User: The target is the molybdopterin synthase sulfur carrier subunit from Chloroflexota.

Target sequence: MAIVFVPYALRKYCEDKNIVEISGKTLGELIDNLESRYPGTKAHLLEEGSIKPGVAAVVNHTTTRKGLLEKIDDDSEIHFINAVSGGSI

Starting nanobody, numbered sequentially: QVQLVESGGGLVQAGGSLRLSCAASGFTSGSDVNGWYRQAPGKEREFVAAIDGSDGGTYYADSVKGRFTISRDNAKNTVYLQMNSLKPEDTAVYYCAVYQGSEYDEFGIYSYWGQGTQVTVSS

The predicted pose of the binder on its target:
Amino acid sequence: MAIVFVPYALRKYCEDKNIVEISGKTLGELIDNLESRYPGTKAHLLEEGSIKPGVAAVVNHTTTRKGLLEKIDDDSEIHFINAVSGGSI
Amino acid sequence: QVQLVESGGGLVQAGGSLRLSCAASGFTSGSDVNGWYRQAPGKEREFVAAIDGSDGGTYYADSVKGRFTISRDNAKNTVYLQMNSLKPEDTAVYYCAVYQGSEYDEFGIYSYWGQGTQVTVSS
């Protein structure tokens, strides 16, 4: 299972936890499983089937380059942080 | 801002035990996430253990499950890593970390790191 660090935007949907364990082989699957366990979370992360323009996903300290297709391993750490909006979203 | 100081590292024989401490000061909360990470020479830093201050939940990497225990003493603002049944593969610099969310920024998360303590497990 991956270790998801819950941002403030998601806290009320995740029982006020800071960490949740979620399964998934890709970031897209993981976000679907996050929504299934904690309804309301996906709407804060995705827009029109992709990661929201103001949000970056970080997998094991590296910002994703493959977006929702990024592979997720067991013990992977997942963060959702502010994206830098300096002309390249 | 949070300042973290690790201690308790050293040289130990395989099968031995060590207890690491991470003393935190500065702007901390009992509900913060505290973690331990390690980095061996030539390898990427890897997750070891975490404790969620909000509910006391603990999380471990598969390689250390059943051998390592993370705990927190809120009165001392100190996090511990009890390492038992140590193996040469556990040789690394161990770092403690604190993660804090920001109520002013919905996707703001701040991490703070100690300088690390060396653990060496000889065969």

Model: All structures and outcomes here are computed, not measured, with each effect coming from a comparison of predicted interfaces.

User: What does D52N/F107W do?

Model: It is predicted to diminish binding sharply, and no reliable pose emerges. In the starting nanobody, CDR2's Asp52 hydrogen-bonds to the target's Asn18 and Ile19, while CDR3's Phe107 nestles among target residues including Pro7, Leu45, Val55 and Phe80. Asparagine may disrupt those bonds, or tryptophan may be too bulky. The start remains the baseline.

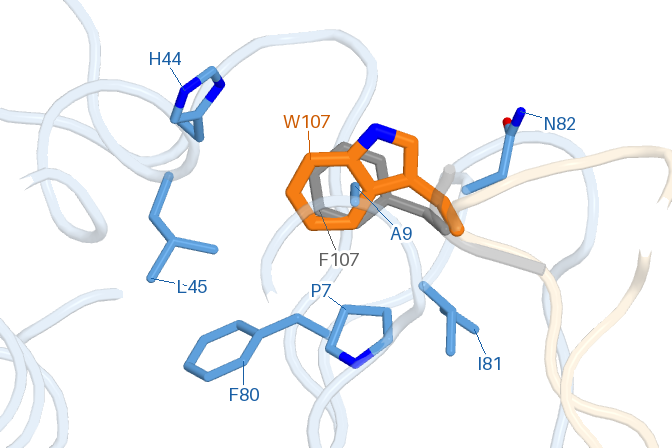
F107W near the target's Pro7, Leu45 and Phe80, with the old side chain gray, the new one orange and target residues blue. Only one of the repeated predictions is pictured each time, with dashes for its possible hydrogen bonds; the text goes by what most predictions agree on, which may be fewer bonds.

User: And D32Y, in CDR1?

Model: This change is predicted to boost binding and becomes the baseline. Asp32 has no consistent target contact, Tyr32 only grazes the target's Asn18, and the binder's Ser31 loses its backbone hydrogen bond there. The contacts don't explain the gain.

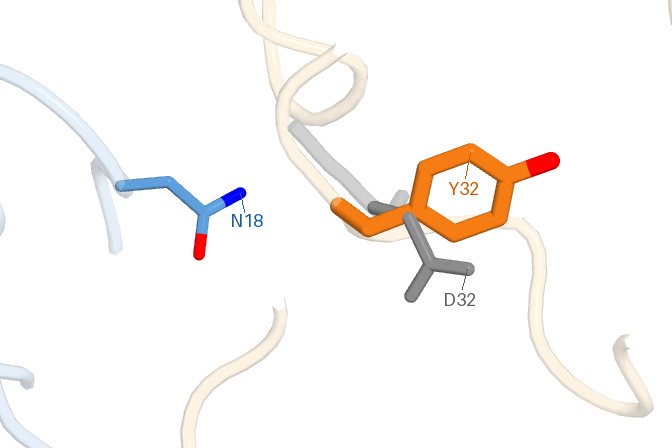
D32Y beside the target's Asn18.

User: What about S31I/F107H?

Model: Predicted binding falls steeply, so the baseline stays. Ile31 brushes the target's Asn18 just as serine does, but His107 loses phenylalanine's contacts. The pose shifts, and the binder's Asp105 and Glu106 lose their hydrogen bonds. Histidine is probably too polar for that largely hydrophobic pocket, though the changes aren't separated.

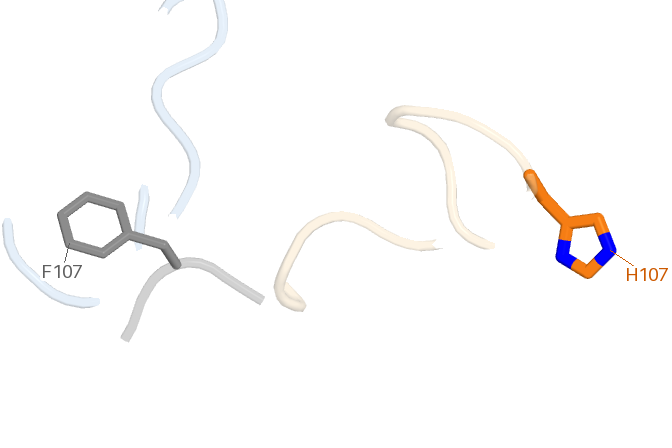
F107H, with the old binder laid onto the new pose and no target residue close enough to draw.

User: How does Y32D/D105N fare?

Model: It is predicted to diminish binding and is dropped. In CDR3, Asn105 keeps aspartate's hydrogen bond to the target's Asn82. Restoring Asp32 undoes the earlier gain, which could account for the decline without any harm from Asn105.

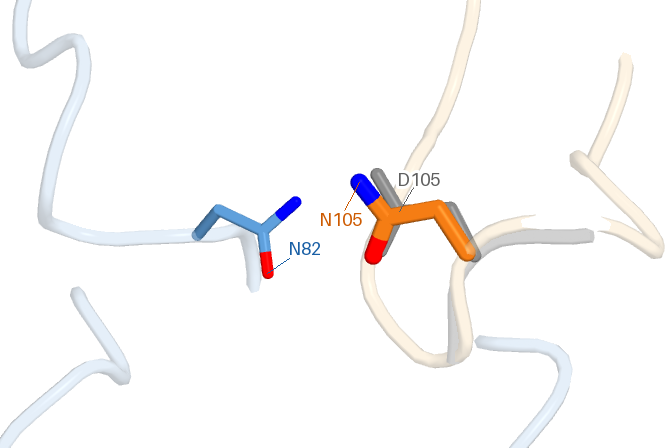
D105N beside the target's Asn82.

User: What happens with D55I, in CDR2?

Model: Predicted binding holds steady, as does the baseline. A salt bridge to the target's Lys17 gives way to packing against that lysine, and the binder's Ser54 gains a hydrogen bond to the backbone of target Asp16. The new contacts may compensate, or the bridge may contribute little.

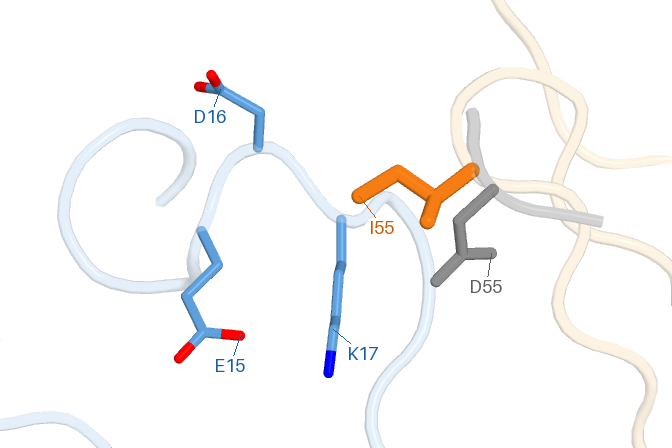
D55I near the target's Glu15, Asp16 and Lys17.

User: And Y32L/E106P?

Model: The pair leaves predicted binding about the same and isn't adopted. Leu32 skims the target's Asn18 as tyrosine does. Like glutamate, CDR3's Pro106 rests on the target's Ala9 and makes backbone hydrogen bonds to Tyr8 and Ala9. Proline lacks a backbone NH, so the carbonyl presumably does the work.

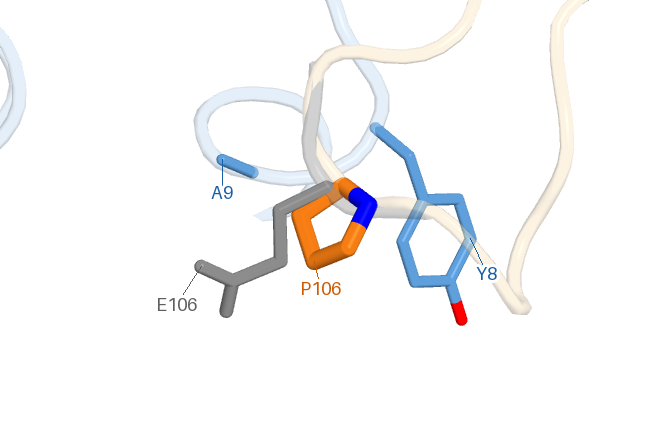
E106P beside the target's Tyr8 and Ala9.

User: What does Y99Q do, in CDR3?

Model: It is predicted to diminish binding, so Tyr99 stays. The tyrosine lies against the target's Phe5 and His79, both in strands, and Ile89, whereas glutamine keeps only Phe5. A broad aromatic ring likely covers this surface better than a slender polar side chain.

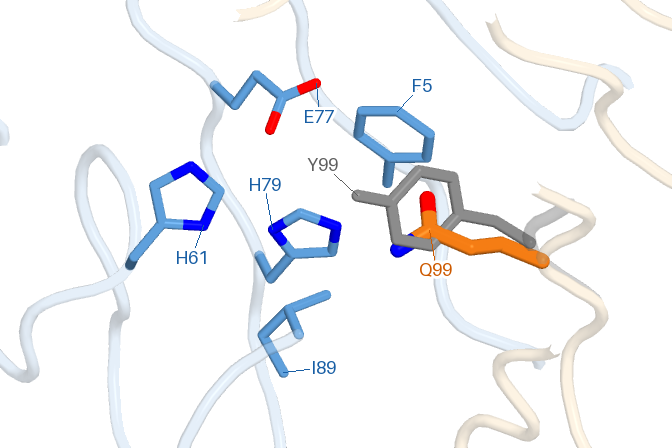
Y99Q near the target's Phe5, His79 and Ile89.

User: How about S31N/Y110R?

Model: A boost in binding is predicted, and both changes enter the baseline. Where Ser31 merely brushes the target's Asn18, the longer Asn31 forms a hydrogen bond. Position 110, in CDR3, makes no lasting target contact with either side chain. The new bond is a plausible cause, but an indirect effect of Arg110 remains possible.

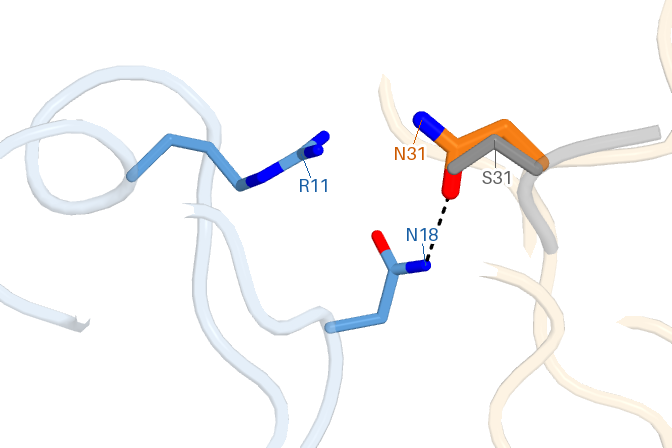
S31N near the target's Arg11 and Asn18.

User: And Y99P/Q100G?

Model: This design is predicted to diminish binding greatly, yields no dependable pose and is discarded. It removes the ring that covers the target's Phe5, His79 and Ile89. Gln100 has no regular target contact, but a rigid proline followed by a flexible glycine could also reshape CDR3.

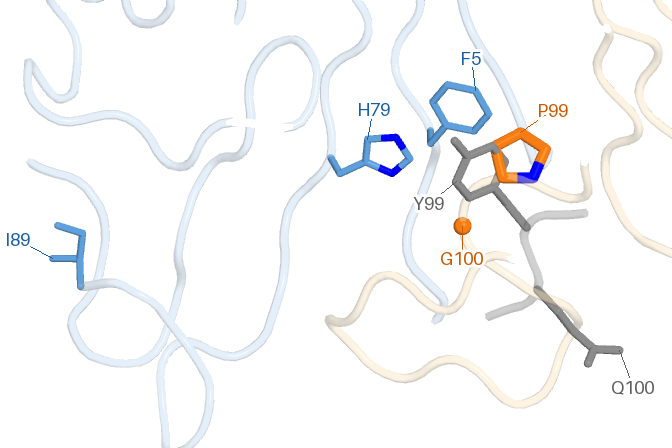
Y99P/Q100G near the target's Phe5, His79 and Ile89.

User: What comes of Y32S/V33L?

Model: Predicted binding drops far below the baseline, which stands, and the pose is uncertain. CDR1's Val33 normally fits against the target's Phe5, Asn18 and Ile19, where the longer leucine may be crowded. Losing the previously helpful Tyr32 may contribute too.

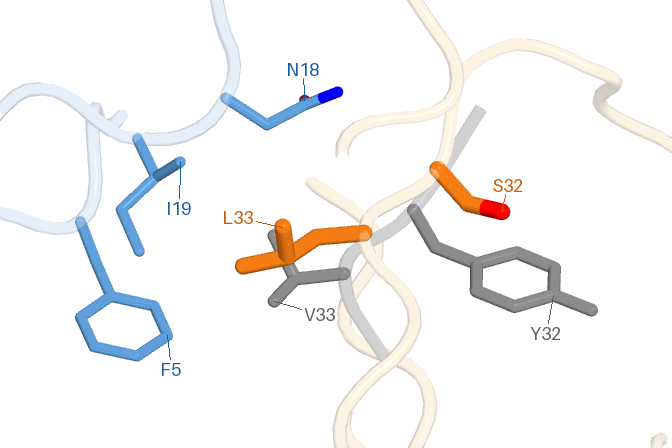
Y32S/V33L near the target's Phe5, Asn18 and Ile19.

User: What about E103I/D105L?

Model: The pair is predicted to diminish binding severely, with no trustworthy pose, and is set aside. In the baseline's CDR3, Glu103 leans on the target's Tyr8 and Asp105 hydrogen-bonds to its Asn82. Leucine's side chain cannot make that bond, and two hydrophobic replacements may unsettle the loop.

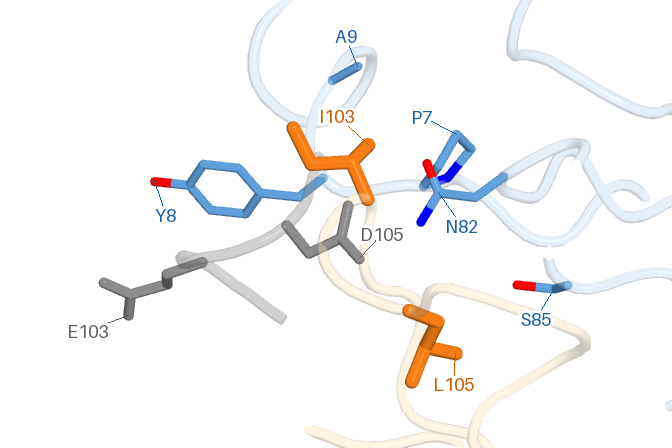
E103I/D105L laid onto the earlier design's pose, near the target's Tyr8 and Asn82.

User: And S54T, in CDR2?

Model: Diminished binding is predicted, so serine stays. Both side chains lightly touch the target loop at Asp16, Lys17 and Asn18, and threonine also brushes Arg11. Its extra methyl might crowd the loop, but the contacts show no clear cause.

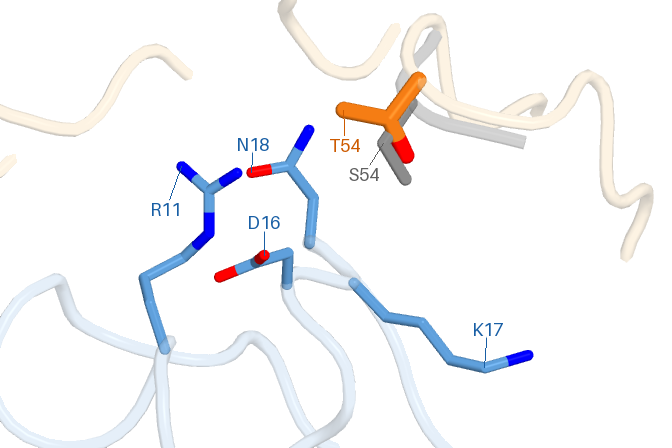
S54T near the target's Arg11, Asp16, Lys17 and Asn18.

User: How does N31S/S111T do?

Model: It is predicted to diminish binding substantially and isn't kept. Ser31 still hydrogen-bonds to the target's Asn18 here, and CDR3's Thr111 sits more closely against the target's Ile89 than serine does. These contacts leave the large loss unexplained, and suggest that a bond from position 31 is not enough by itself.

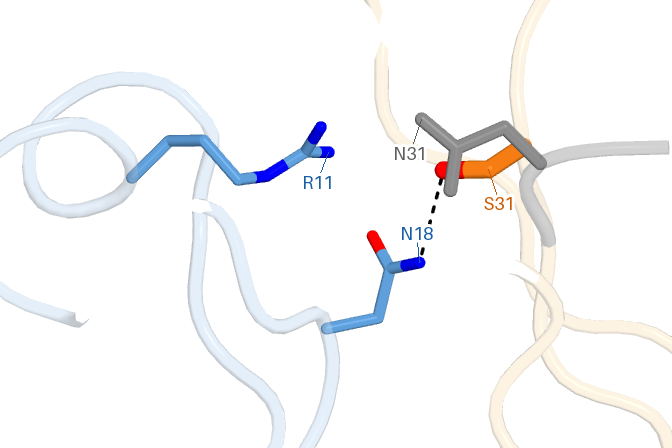
N31S near the target's Arg11 and Asn18.

User: What does G101L do, in CDR3?

Model: It is predicted to boost binding and joins the baseline. Glycine makes no stable target contact, while leucine reaches the target's Asn18. The binder's Tyr99 gains a hydrogen bond to target Glu77, and its Ser102 a backbone bond to target Arg11, though Phe47 and Glu103 lose some packing. Leucine may both fill a gap and steady the loop.

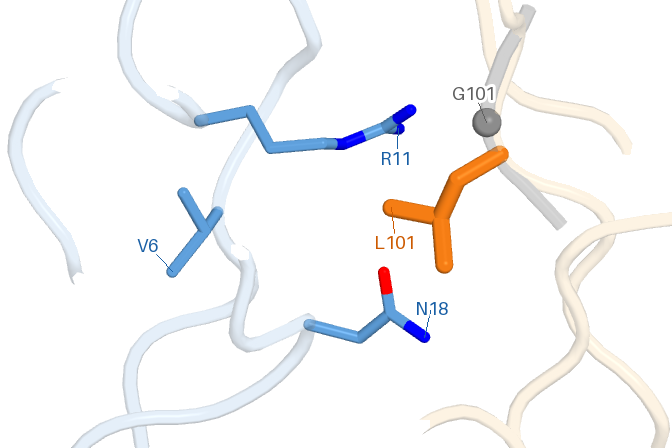
G101L near the target's Val6, Arg11 and Asn18.

User: And D55N?

Model: Predicted binding is essentially unchanged, and the baseline keeps aspartate. Asn55 loses the salt bridge and only grazes the target's Lys17. Taken with D55I, this suggests the charge pair matters little.

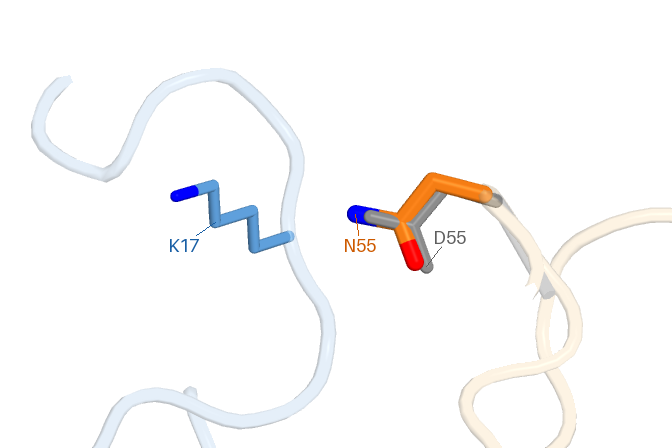
D55N beside the target's Lys17.

User: What about F107L?

Model: This change alone is predicted to diminish binding sharply, so Phe107 stays. Leucine still touches the target's Pro7, Val55, Ile81 and Asn82, but loses Ala9, Leu45, Phe80 and a backbone hydrogen bond to Asn82. Being hydrophobic is apparently insufficient, and the pocket seems to need phenylalanine's size and flat shape.

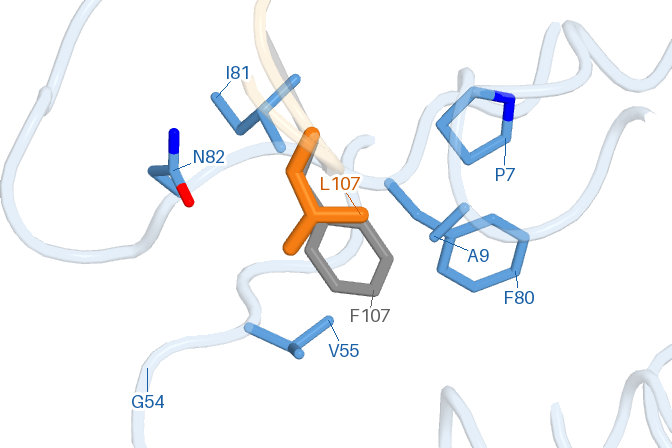
F107L among the target's Pro7, Ala9, Val55, Phe80, Ile81 and Asn82.

User: How does D105S fare?

Model: Binding is predicted to diminish, and Asp105 is retained. Serine keeps the hydrogen bond to the target's Asn82, but the binder's Asn31 switches from target Asn18 to Arg11, and its Ser102 loses the backbone bond to Arg11. Aspartate may help hold the surrounding loops in place.

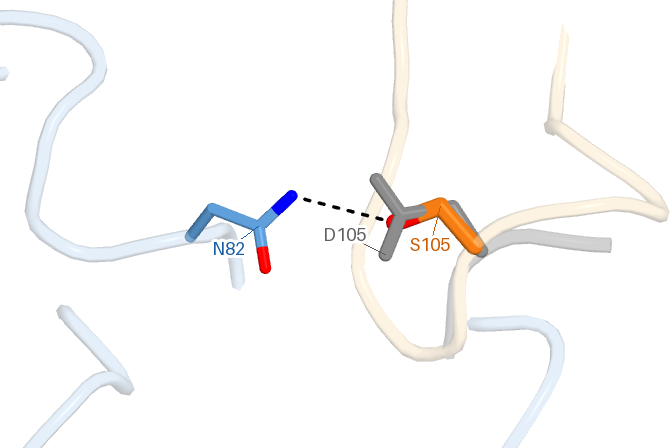
D105S beside the target's Asn82.

User: And G30S/E103P?

Model: The pair is predicted to diminish binding, leaving the baseline as it is. CDR1's Ser30 adds only a faint contact with the target's Asn18. Pro103 rests against the target's Tyr8 but loses glutamate's backbone bond to it and the salt bridge with Arg11. The binder's Tyr99 and Ser102 also lose hydrogen bonds. Proline is the likelier cause, though it isn't tested alone.

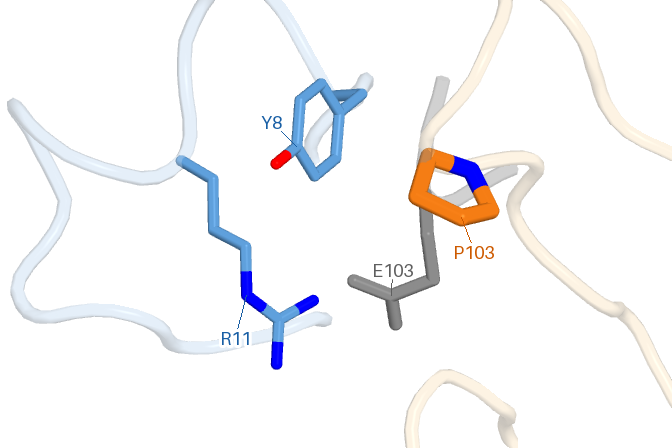
E103P near the target's Tyr8 and Arg11.

User: Which design is best overall?

Model: The one carrying S31N/D32Y/G101L/Y110R, which is predicted to bind far better than the start.

Final sequence: QVQLVESGGGLVQAGGSLRLSCAASGFTSGNYVNGWYRQAPGKEREFVAAIDGSDGGTYYADSVKGRFTISRDNAKNTVYLQMNSLKPEDTAVYYCAVYQLSEYDEFGIRSYWGQGTQVTVSS

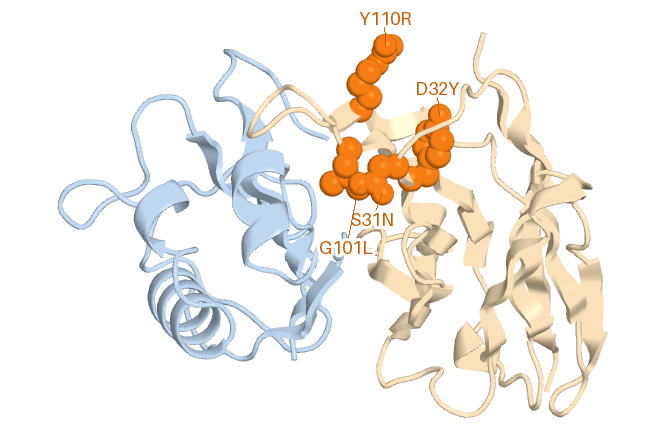
The final complex, with the target pale blue, the binder pale orange and side chains that differ from the start as orange spheres.

User: What does this target want from a binder?

Model: The predictions favor phenylalanine at binder position 107, filling the pocket around the target's Pro7, Leu45, Val55 and Phe80, and an aromatic ring at 99 over its Phe5 and His79. Around the target's Asn18, they favor Leu101 and a bulky residue such as Tyr32, and probably Asn31, a compact Val33 and the hydrogen-bonding Asp52. Asp105 suits the target's Asn82, and Glu103 appears to suit its Arg11. Position 55 tolerates losing its charge, and 106 seems to work mainly through its backbone.

The predictions argue against leucine at 107, glutamine at 99, threonine at 54 and serine at 105. On evidence from paired changes only, they also discourage tryptophan or histidine at 107, proline at 99 or 103, and hydrophobic replacements for the acidic pair at 103 and 105.